Researcher: The target is a transcriptional regulator from the Patescibacteria group, possibly just one domain of it. The site is a mostly helical surface with an adjoining loop, and the binder is an antibody Fv.

The target sequence is: MDKALKQKLGHRFKIIEGQVRGLEEMLRKDIYCIDIITQISAVKHALAGIEDALMQNHLSTCVVHQMKKGKENTAIGEILKVYKLKRR

The starting design is: VH: QVQLQQPGAELVRPGASVKLSCKASGYDFELGWINWFKQRPDQGLEWIGRIYPGFGETHYNQKFKDKAILTVDRSSSTAYMQLSSLTSEDSAVYYCTRDDPAGFYLFVPVYWGQGTSVTVSS VL: DVVMTQTPLSLPVSLGDQASISCRSSQTLPEDEAKFLLHWYLQKPGQSPKLLIYKASNRASGVPDRFSGSGSGTDFTLKISRVEAEDLGVYFCSQYYRSSITFGGGTKLEIK

Backbone model:
Amino acid sequence: MDKALKQKLGHRFKIIEGQVRGLEEMLRKDIYCIDIITQISAVKHALAGIEDALMQNHLSTCVVHQMKKGKENTAIGEILKVYKLKRR
Amino acid sequence: QVQLQQPGAELVRPGASVKLSCKASGYDFELGWINWFKQRPDQGLEWIGRIYPGFGETHYNQKFKDKAILTVDRSSSTAYMQLSSLTSEDSAVYYCTRDDPAGFYLFVPVYWGQGTSVTVSS
Amino acid sequence: DVVMTQTPLSLPVSLGDQASISCRSSQTLPEDEAKFLLHWYLQKPGQSPKLLIYKASNRASGVPDRFSGSGSGTDFTLKISRVEAEDLGVYFCSQYYRSSITFGGGTKLEIK
């Protein structure tokens, strides 16, 4: 994984970590449930953004290499595994 | 260095629309709420609404629901507010803000743009 | 709608004086929730607002300890122990409630 991408995603994880701590404080303070749920949804979408970046990196690096090296079945199998995981 | 850059002034005609920009830098644009506020000299600060750039969720003050439309362009890290059917009552300074994404100030407008002065004049 | 009422509207002071600004919310909330949602800002002339106090009593980064916030329920107070020239401007309280943000009308701190 490229060093710049790793640093960017690491920074995003730190932001998300802080937002989860904020959600726990909101719960302890009995903040309106709809506001908590709204922020939970924002955190879920932030994590999905990281998943998208990781998949894009995998496709543009590992999968390209696998196709060039005759490992098409491995590449397809791993992508299908992720698809099945996201469908659950 | 979180920065929110807004144009200084807009001069517009009654009945027209204007689209105000808020260009963000120094933080992850997609991770945090951007709020918009209206300030008139005689009426203080009013909350217009907010948008979460990463997923497009919007919340509006009911007073502004038919006046303002909030959007983002994630590729340019820019938030927009379109104000429609402008009248003299819309003449004000408009601010964009964002919450602290680190979570210490969740739902608190911490970083403020310099504001755009909108003047509605015939 | 939540209404935030600030008093006084104008507060003339001499440098070095103590200043006290009150904010009252029309919305009754449990004590901890009310504190969590109540914040204070300073807007200096020609500038945008800057966060001073968050969650009723916590100073934002870089805010001098001569600023303090207190209160609970519907009644909140911002105090400045020794007013300096840099403290002049308009003070606003704000409350987040049910996805909405409401500001008080402001208190102008100015020299006598």
């Amino acid at each position: 994984m490229d060093k710049a991408l790793k640093q960017k995603l690491g920074h995003r994880f730190k932001i998300i970590e802080g937002q989860v701590r904020g959600l726990e404080e909101m719960l302890r303070k009995d903040i309106y449930c709809i506001d908590i749920i709204t922020q939970i949804s924002a955190v879920k979408h932030a994590l999905a953004g990281i998943e998208d970046a990781l998949m894009q990196n995998h496709l543009s690096t590992c999968v390209v290499h696998q196709m060039k090296k005759g490992k098409e079945n491995t590449a397809i199998g791993e992508i299908l595994k992720v698809y099945k995981l996201k469908r659950r | 260095q979180v920065q929110l850059q807004q144009p200084g002034a807009e001069l517009v005609r009654p009945g027209a629309s204007v689209k105000l920009s808020c260009k963000a830098s120094g933080y992850d644009f997609e991770l945090g709420w951007i709020n918009w506020f209206k300030q008139r000299p005689d009426q203080g600060l009013e909350w217009i609404g907010r948008i979460y750039p990463g997923f497009g969720e919007t919340h509006y003050n009911q007073k502004f629901k038919d006046k303002a439309i909030l959007t983002v362009d994630r590729s340019s890290s820019t938030a927009y507010m379109q104000l429609s059917s402008l009248t003299s009552e819309d003449s004000a300074v408009y601010y964009c803000t964002r919450d602290d994404p680190a979570g210490f100030y969740l739902f608190v407008p911490v970083y403020w743009g310099q504001g755009t002065s909108v003047t509605v004049s015939s | 709608d939540v209404v935030m009422t600030q008093t006084p509207l104008s507060l003339p002071v001499s440098l070095g004086d103590q200043a006290s600004i009150s904010c009252r919310s029309s919305q009754t909330l449990p004590e901890d929730e009310a504190k969590f949602l109540l914040h204070w800002y300073l807007q200096k002339p020609g500038q945008s607002p800057k966060l001073l106090i968050y969650k009723a009593s916590n100073r934002a980064s870089g805010v001098p300890d001569r600023f303090s916030g207190s209160g609970s329920g519907t009644d909140f107070t911002l105090k400045i122990s020794r007013v300096e020239a840099e403290d002049l401007g308009v003070y606003f309280c704000s409350q987040y409630y049910r996805s909405s943000i409401t500001f008080g009308g402001g208190t102008k701190l100015e020299i006598k």

Modeller: H: and L: mark the heavy and light chains, each numbered sequentially, and residues without a prefix are the target's. All structures and binding effects here come from computation, not measurement.

Researcher: The first step pairs H:Leu31Met in CDR-H1 with H:Phe107Tyr in CDR-H3. What happens?

Modeller: The modelled interaction gets stronger, and both swaps are kept. H:Met31 lies against Arg12, Ile15 and Ala46, as leucine does. H:Phe107 only grazes Met26 and Asp35, whereas tyrosine settles against them and Gln39 and hydrogen-bonds to the Asp35 backbone. Its added hydroxyl plausibly anchors the ring, though the swaps' effects can't be separated.

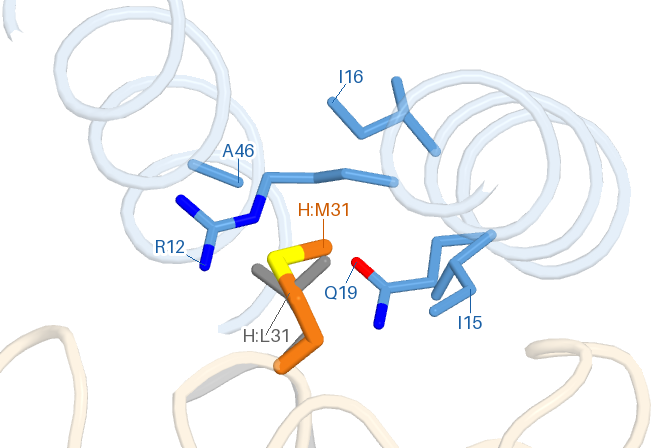
H:Leu31Met near Arg12, Ile15 and Ala46, with the old side chain gray, the new one orange and target residues blue. Throughout, dashed lines are the polar contacts of just the one model drawn; the text follows the consensus of the predictions, so the two can differ.

Researcher: What about H:Asp28Glu in CDR-H1?

Modeller: Predicted binding is about the same, so aspartate stays. The longer glutamate preserves the salt bridge to Arg12 and reaches His11 and Ile15. However, H:Glu30 loses its own bridge to Arg12 and H:Met31 leaves Ala46, which may cancel the gain.

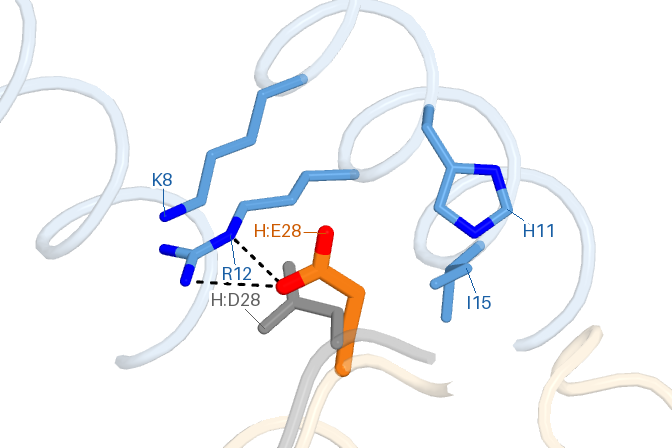
H:Asp28Glu with His11, Arg12 and Ile15.

Researcher: And H:Tyr107Lys with L:Phe36Trp in CDR-L1?

Modeller: The calculation disfavors the pair against the best design so far. Tryptophan keeps phenylalanine's contacts with Glu25, Met26, Lys29 and Ile31, adding a hydrogen bond to Glu25. Lysine bonds to the Asp35 backbone and Thr38 but gives up the ring's packing, while H:Trp33 slips off Thr38. The polar bonds may not repay that lost packing.

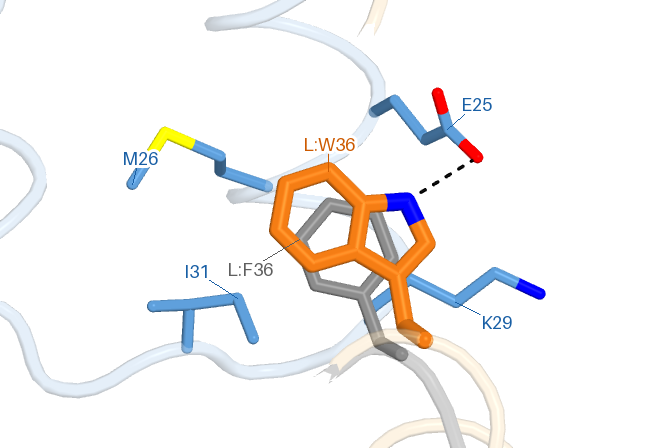
L:Phe36Trp with Glu25, Met26, Lys29 and Ile31.

Researcher: How does H:Gly54Ala in CDR-H2 fare alongside H:Tyr107Asp?

Modeller: Predicted binding is much weaker. Alanine loses glycine's backbone hydrogen bond to His45. Aspartate bonds to Gln39 but abandons tyrosine's contacts with Met26 and Asp35, and L:Tyr96 loses its bond to Asp35. Despite some new contacts elsewhere, a small acid probably suits this greasy, already acidic spot poorly.

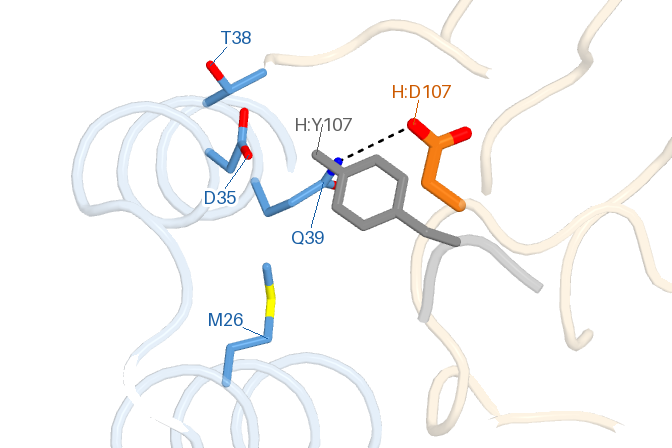
H:Tyr107Asp with Met26, Asp35, Thr38 and Gln39.

Researcher: What of H:Phe55Gln in CDR-H2 with H:Tyr107Asn?

Modeller: Together they are expected to hurt. H:Phe55 covers Ser41, Ala42 and His45, but glutamine holds only His45, and asparagine makes no lasting target contact. Both replace a broad ring with an amide, so lost packing is a likely cause.

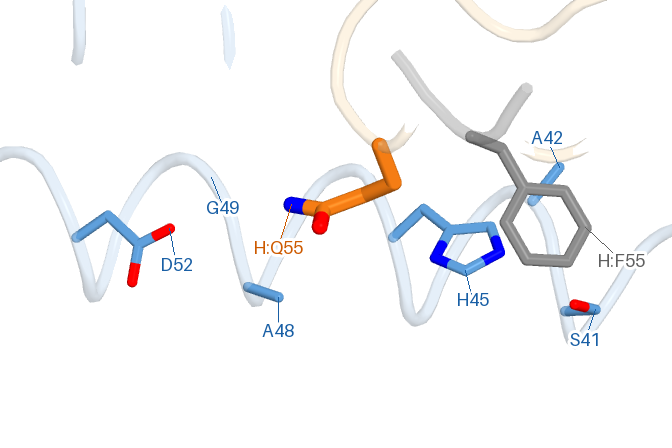
H:Phe55Gln with Ser41, Ala42 and His45.

Researcher: Does L:Glu31Asp in CDR-L1 change anything?

Modeller: It is predicted to be harmless but no help, and is set aside. Neither acid steadily touches the target. The bond from H:Gly54 to His45 disappears without evident cost, so that bond alone may matter little.

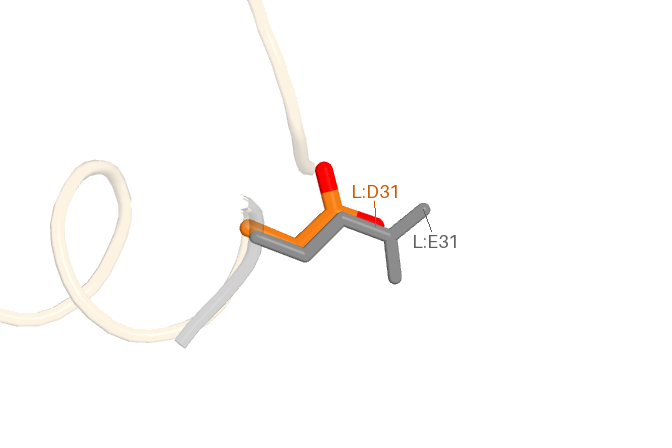
L:Glu31Asp, with no target residue close enough to draw.

Researcher: Next is H:Phe55Gly with H:Leu106Ile in CDR-H3.

Modeller: The modelled interaction gets weaker. With the ring gone, glycine merely brushes His45. Isoleucine keeps leucine's contacts with Gln19, Gly22, Met26 and Gln39 but misses Leu23, perhaps because it branches nearer the backbone. Either loss could be responsible, and new contacts nearby don't make up the difference.

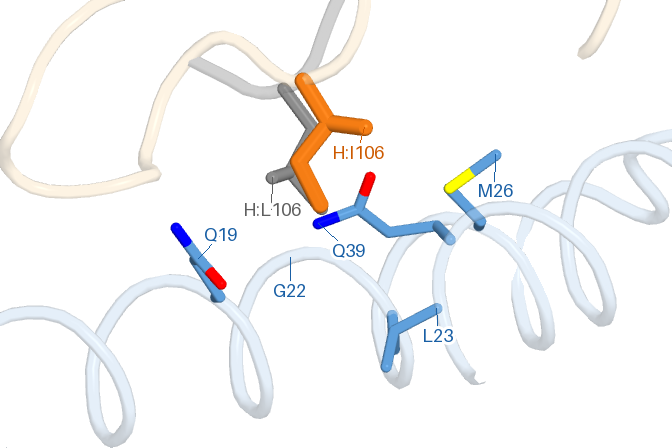
H:Leu106Ile with Gln19, Gly22, Leu23, Met26 and Gln39.

Researcher: What about L:Glu33Lys in CDR-L1 plus L:Ser100Gln in CDR-L3?

Modeller: The calculation favors this pair, which joins the best design so far. Lysine retains glutamate's contact with Ile31 and adds a hydrogen bond to the Asp30 backbone. A positive charge may also suit the neighborhood of Asp30 and Asp35. Neither serine nor glutamine at L:100 engages the target, so lysine is the likelier contributor, though it isn't tested alone.

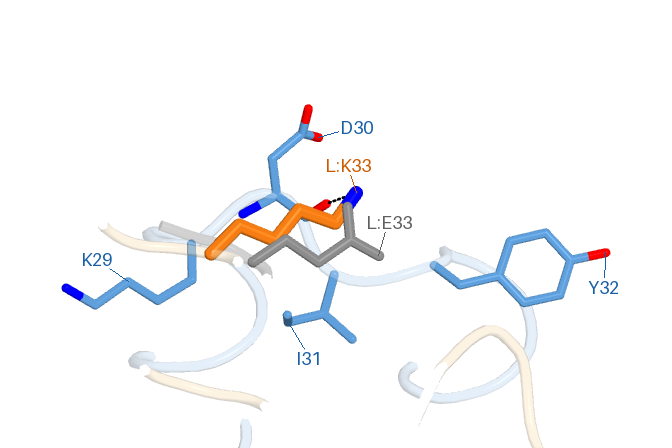
L:Glu33Lys with Lys29, Asp30, Ile31 and Tyr32.

Researcher: And H:Glu57His in CDR-H2?

Modeller: Predicted binding holds level, so glutamate remains. Both side chains only skim Thr38, suggesting a peripheral position. Elsewhere, H:Met31 gains a backbone bond to Gln19 while H:Phe104 loses its hold on Gly18.

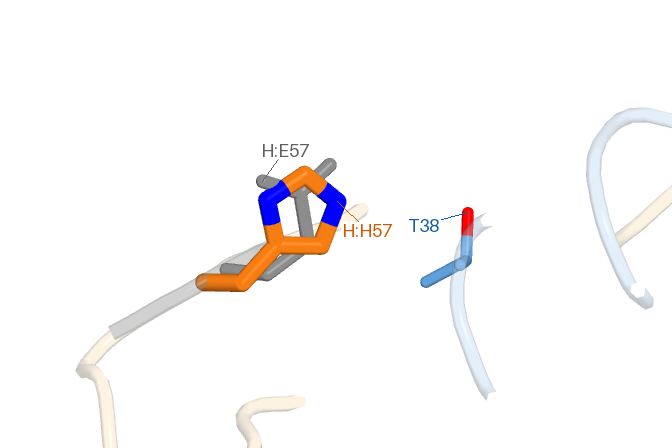
H:Glu57His beside Thr38.

Researcher: What does H:Phe104Gly do in CDR-H3?

Modeller: The calculation is indifferent, and the swap isn't kept. The ring rests on Gly18 and Arg21, while glycine hardly reaches Gly18 and Gly22. H:Pro101 may compensate by settling against Ile15 and Gln19 and forming a backbone-to-backbone hydrogen bond with Gln19.

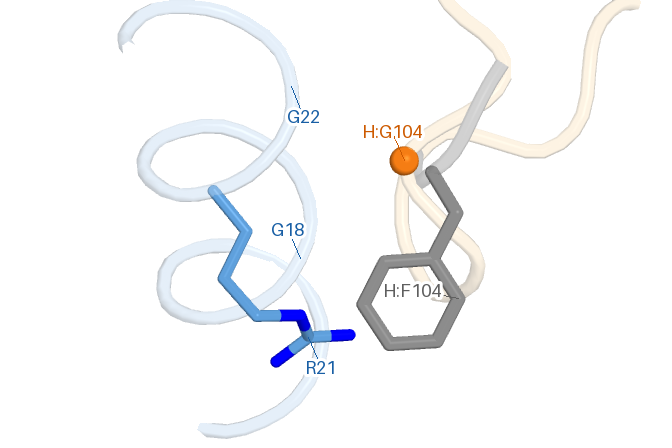
H:Phe104Gly with Gly18, Arg21 and Gly22.

Researcher: And H:Phe104Leu at the same position?

Modeller: The modelled interaction is essentially unchanged, so phenylalanine stays. Leucine makes only glancing contact with Gly18 and Arg21, and nothing is gained elsewhere. Together with the glycine result, this suggests the ring contributes little.

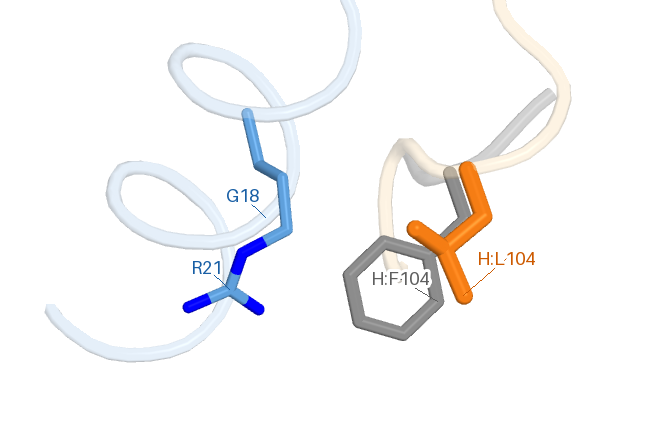
H:Phe104Leu with Gly18 and Arg21.

Researcher: How about H:Tyr52His in CDR-H2?

Modeller: Predicted binding is stronger, and histidine is carried forward. The smaller ring sits against Ala42 just as tyrosine does. H:Met31 gains a backbone bond to Gln19, and H:Glu30 loses its salt bridge to Arg12. That same Gln19 bond appears with H:Glu57His without a net benefit, so the contacts don't really explain this gain.

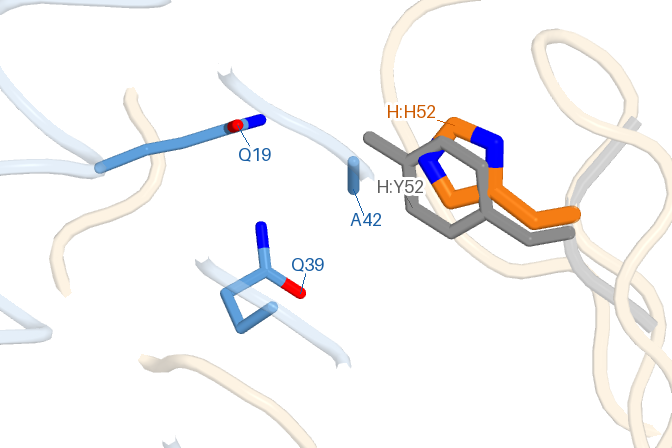
H:Tyr52His with Gln19, Gln39 and Ala42.

Researcher: What comes of H:Phe55Ile with H:His59Ser, both in CDR-H2?

Modeller: They are expected neither to help nor to hurt, and aren't adopted. Isoleucine covers Ser41, Ala42 and His45 like phenylalanine, while serine gives up only histidine's faint touch on Thr38. Set beside glutamine and glycine, this suggests H:55 needs hydrophobic bulk, though not necessarily a ring.

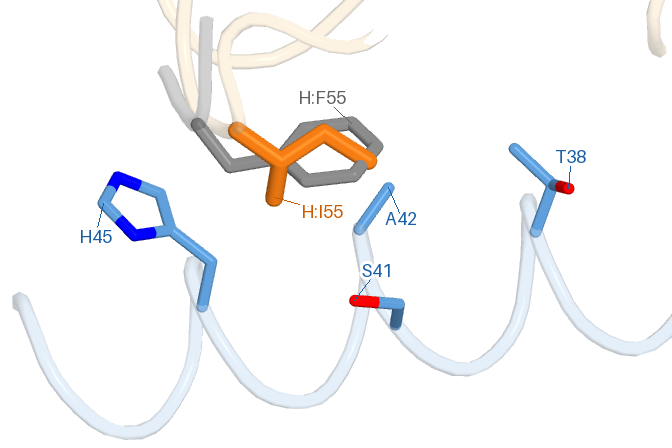
H:Phe55Ile with Thr38, Ser41, Ala42 and His45.

Researcher: And H:Ala102Leu in CDR-H3?

Modeller: Predicted binding hardly moves, so alanine stays. It brushes Ile15 and Gly18, and leucine extends that light touch only to Lys14. The extra bulk apparently finds no pocket to fill.

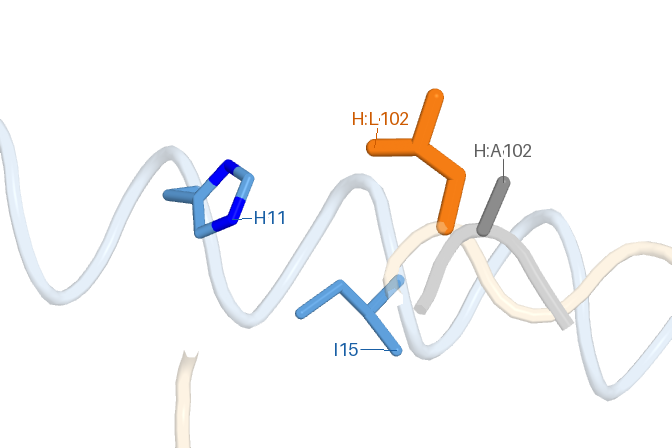
H:Ala102Leu with His11 and Ile15.

Researcher: What about H:Asp28Asn together with H:Tyr107Val?

Modeller: This combination is predicted to be harmful. Neutral asparagine forfeits the salt bridge to Arg12 and only grazes Ile15. Valine seems too short to reach tyrosine's partners, making no steady target contact, and neighboring H:Leu106 loses Leu23. Both swaps remove interactions, so neither can take sole blame.

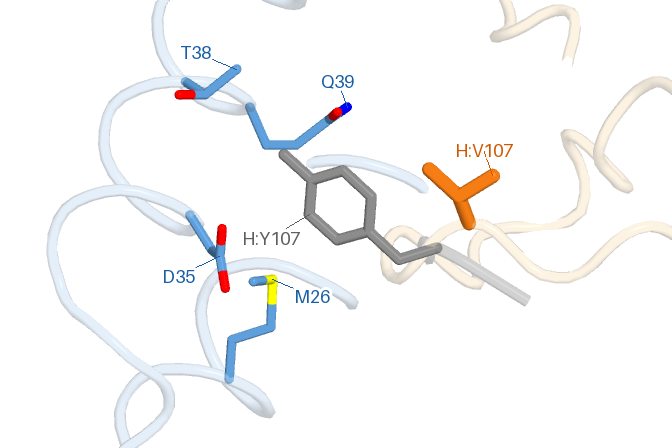
H:Tyr107Val with Met26, Asp35, Thr38 and Gln39.

Researcher: And L:Ser99Gly in CDR-L3?

Modeller: The modelled interaction stays much as it is, and serine is retained. Serine bonds to Asp35 through both backbone and side chain, while glycine keeps the backbone bond. The hydroxyl looks dispensable, although closer contact between H:Asp28 and Arg12 could mask a small loss.

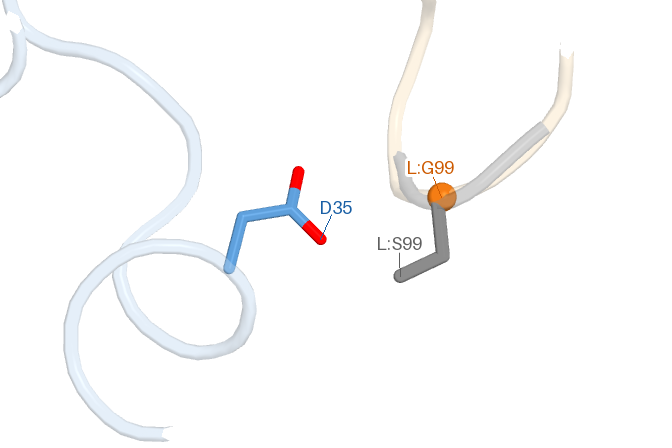
L:Ser99Gly beside Asp35.

Researcher: Which design is best overall?

Modeller: The one carrying H:Leu31Met, H:Tyr52His, H:Phe107Tyr, L:Glu33Lys and L:Ser100Gln. Its predicted binding is much stronger than the starting design's, and its interface is modelled with confidence.

Its sequence is: VH: QVQLQQPGAELVRPGASVKLSCKASGYDFEMGWINWFKQRPDQGLEWIGRIHPGFGETHYNQKFKDKAILTVDRSSSTAYMQLSSLTSEDSAVYYCTRDDPAGFYLYVPVYWGQGTSVTVSS VL: DVVMTQTPLSLPVSLGDQASISCRSSQTLPEDKAKFLLHWYLQKPGQSPKLLIYKASNRASGVPDRFSGSGSGTDFTLKISRVEAEDLGVYFCSQYYRSQITFGGGTKLEIK

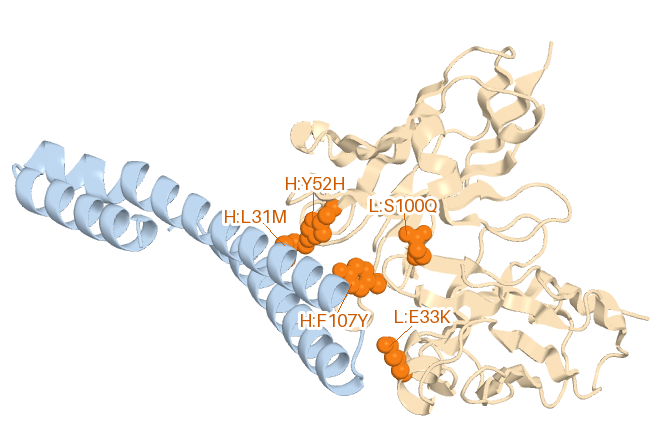
The final complex, with the target pale blue, the binder pale orange and side chains that differ from the start as orange spheres.

Researcher: So what does this target want from a binder?

Modeller: The predictions favor hydrophobic packing along the helices, secured by polar bonds. At the center, that means H:Leu106 against Leu23 and Met26, and H:Tyr107 reaching the Asp35 backbone. They also favor a bulky hydrophobe at H:55 over Ala42 and His45, histidine rather than tyrosine at H:52, and H:Met31 against Ile15.

Around these, the favored design places an acid at H:28 by Arg12, lysine at L:33 by Asp30, and a ring at L:36 against Met26 and Ile31. It retains bonds from H:Trp33 to Gln39, from L:Lys55 to Glu25, and from L:Tyr96 and L:Ser99 to Asp35. H:57, H:102, H:104 and L:31 appear tolerant.

The calculations argue against glycine or glutamine at H:55, and against lysine, asparagine, valine or especially aspartate at H:107, although each of those comes paired with another swap.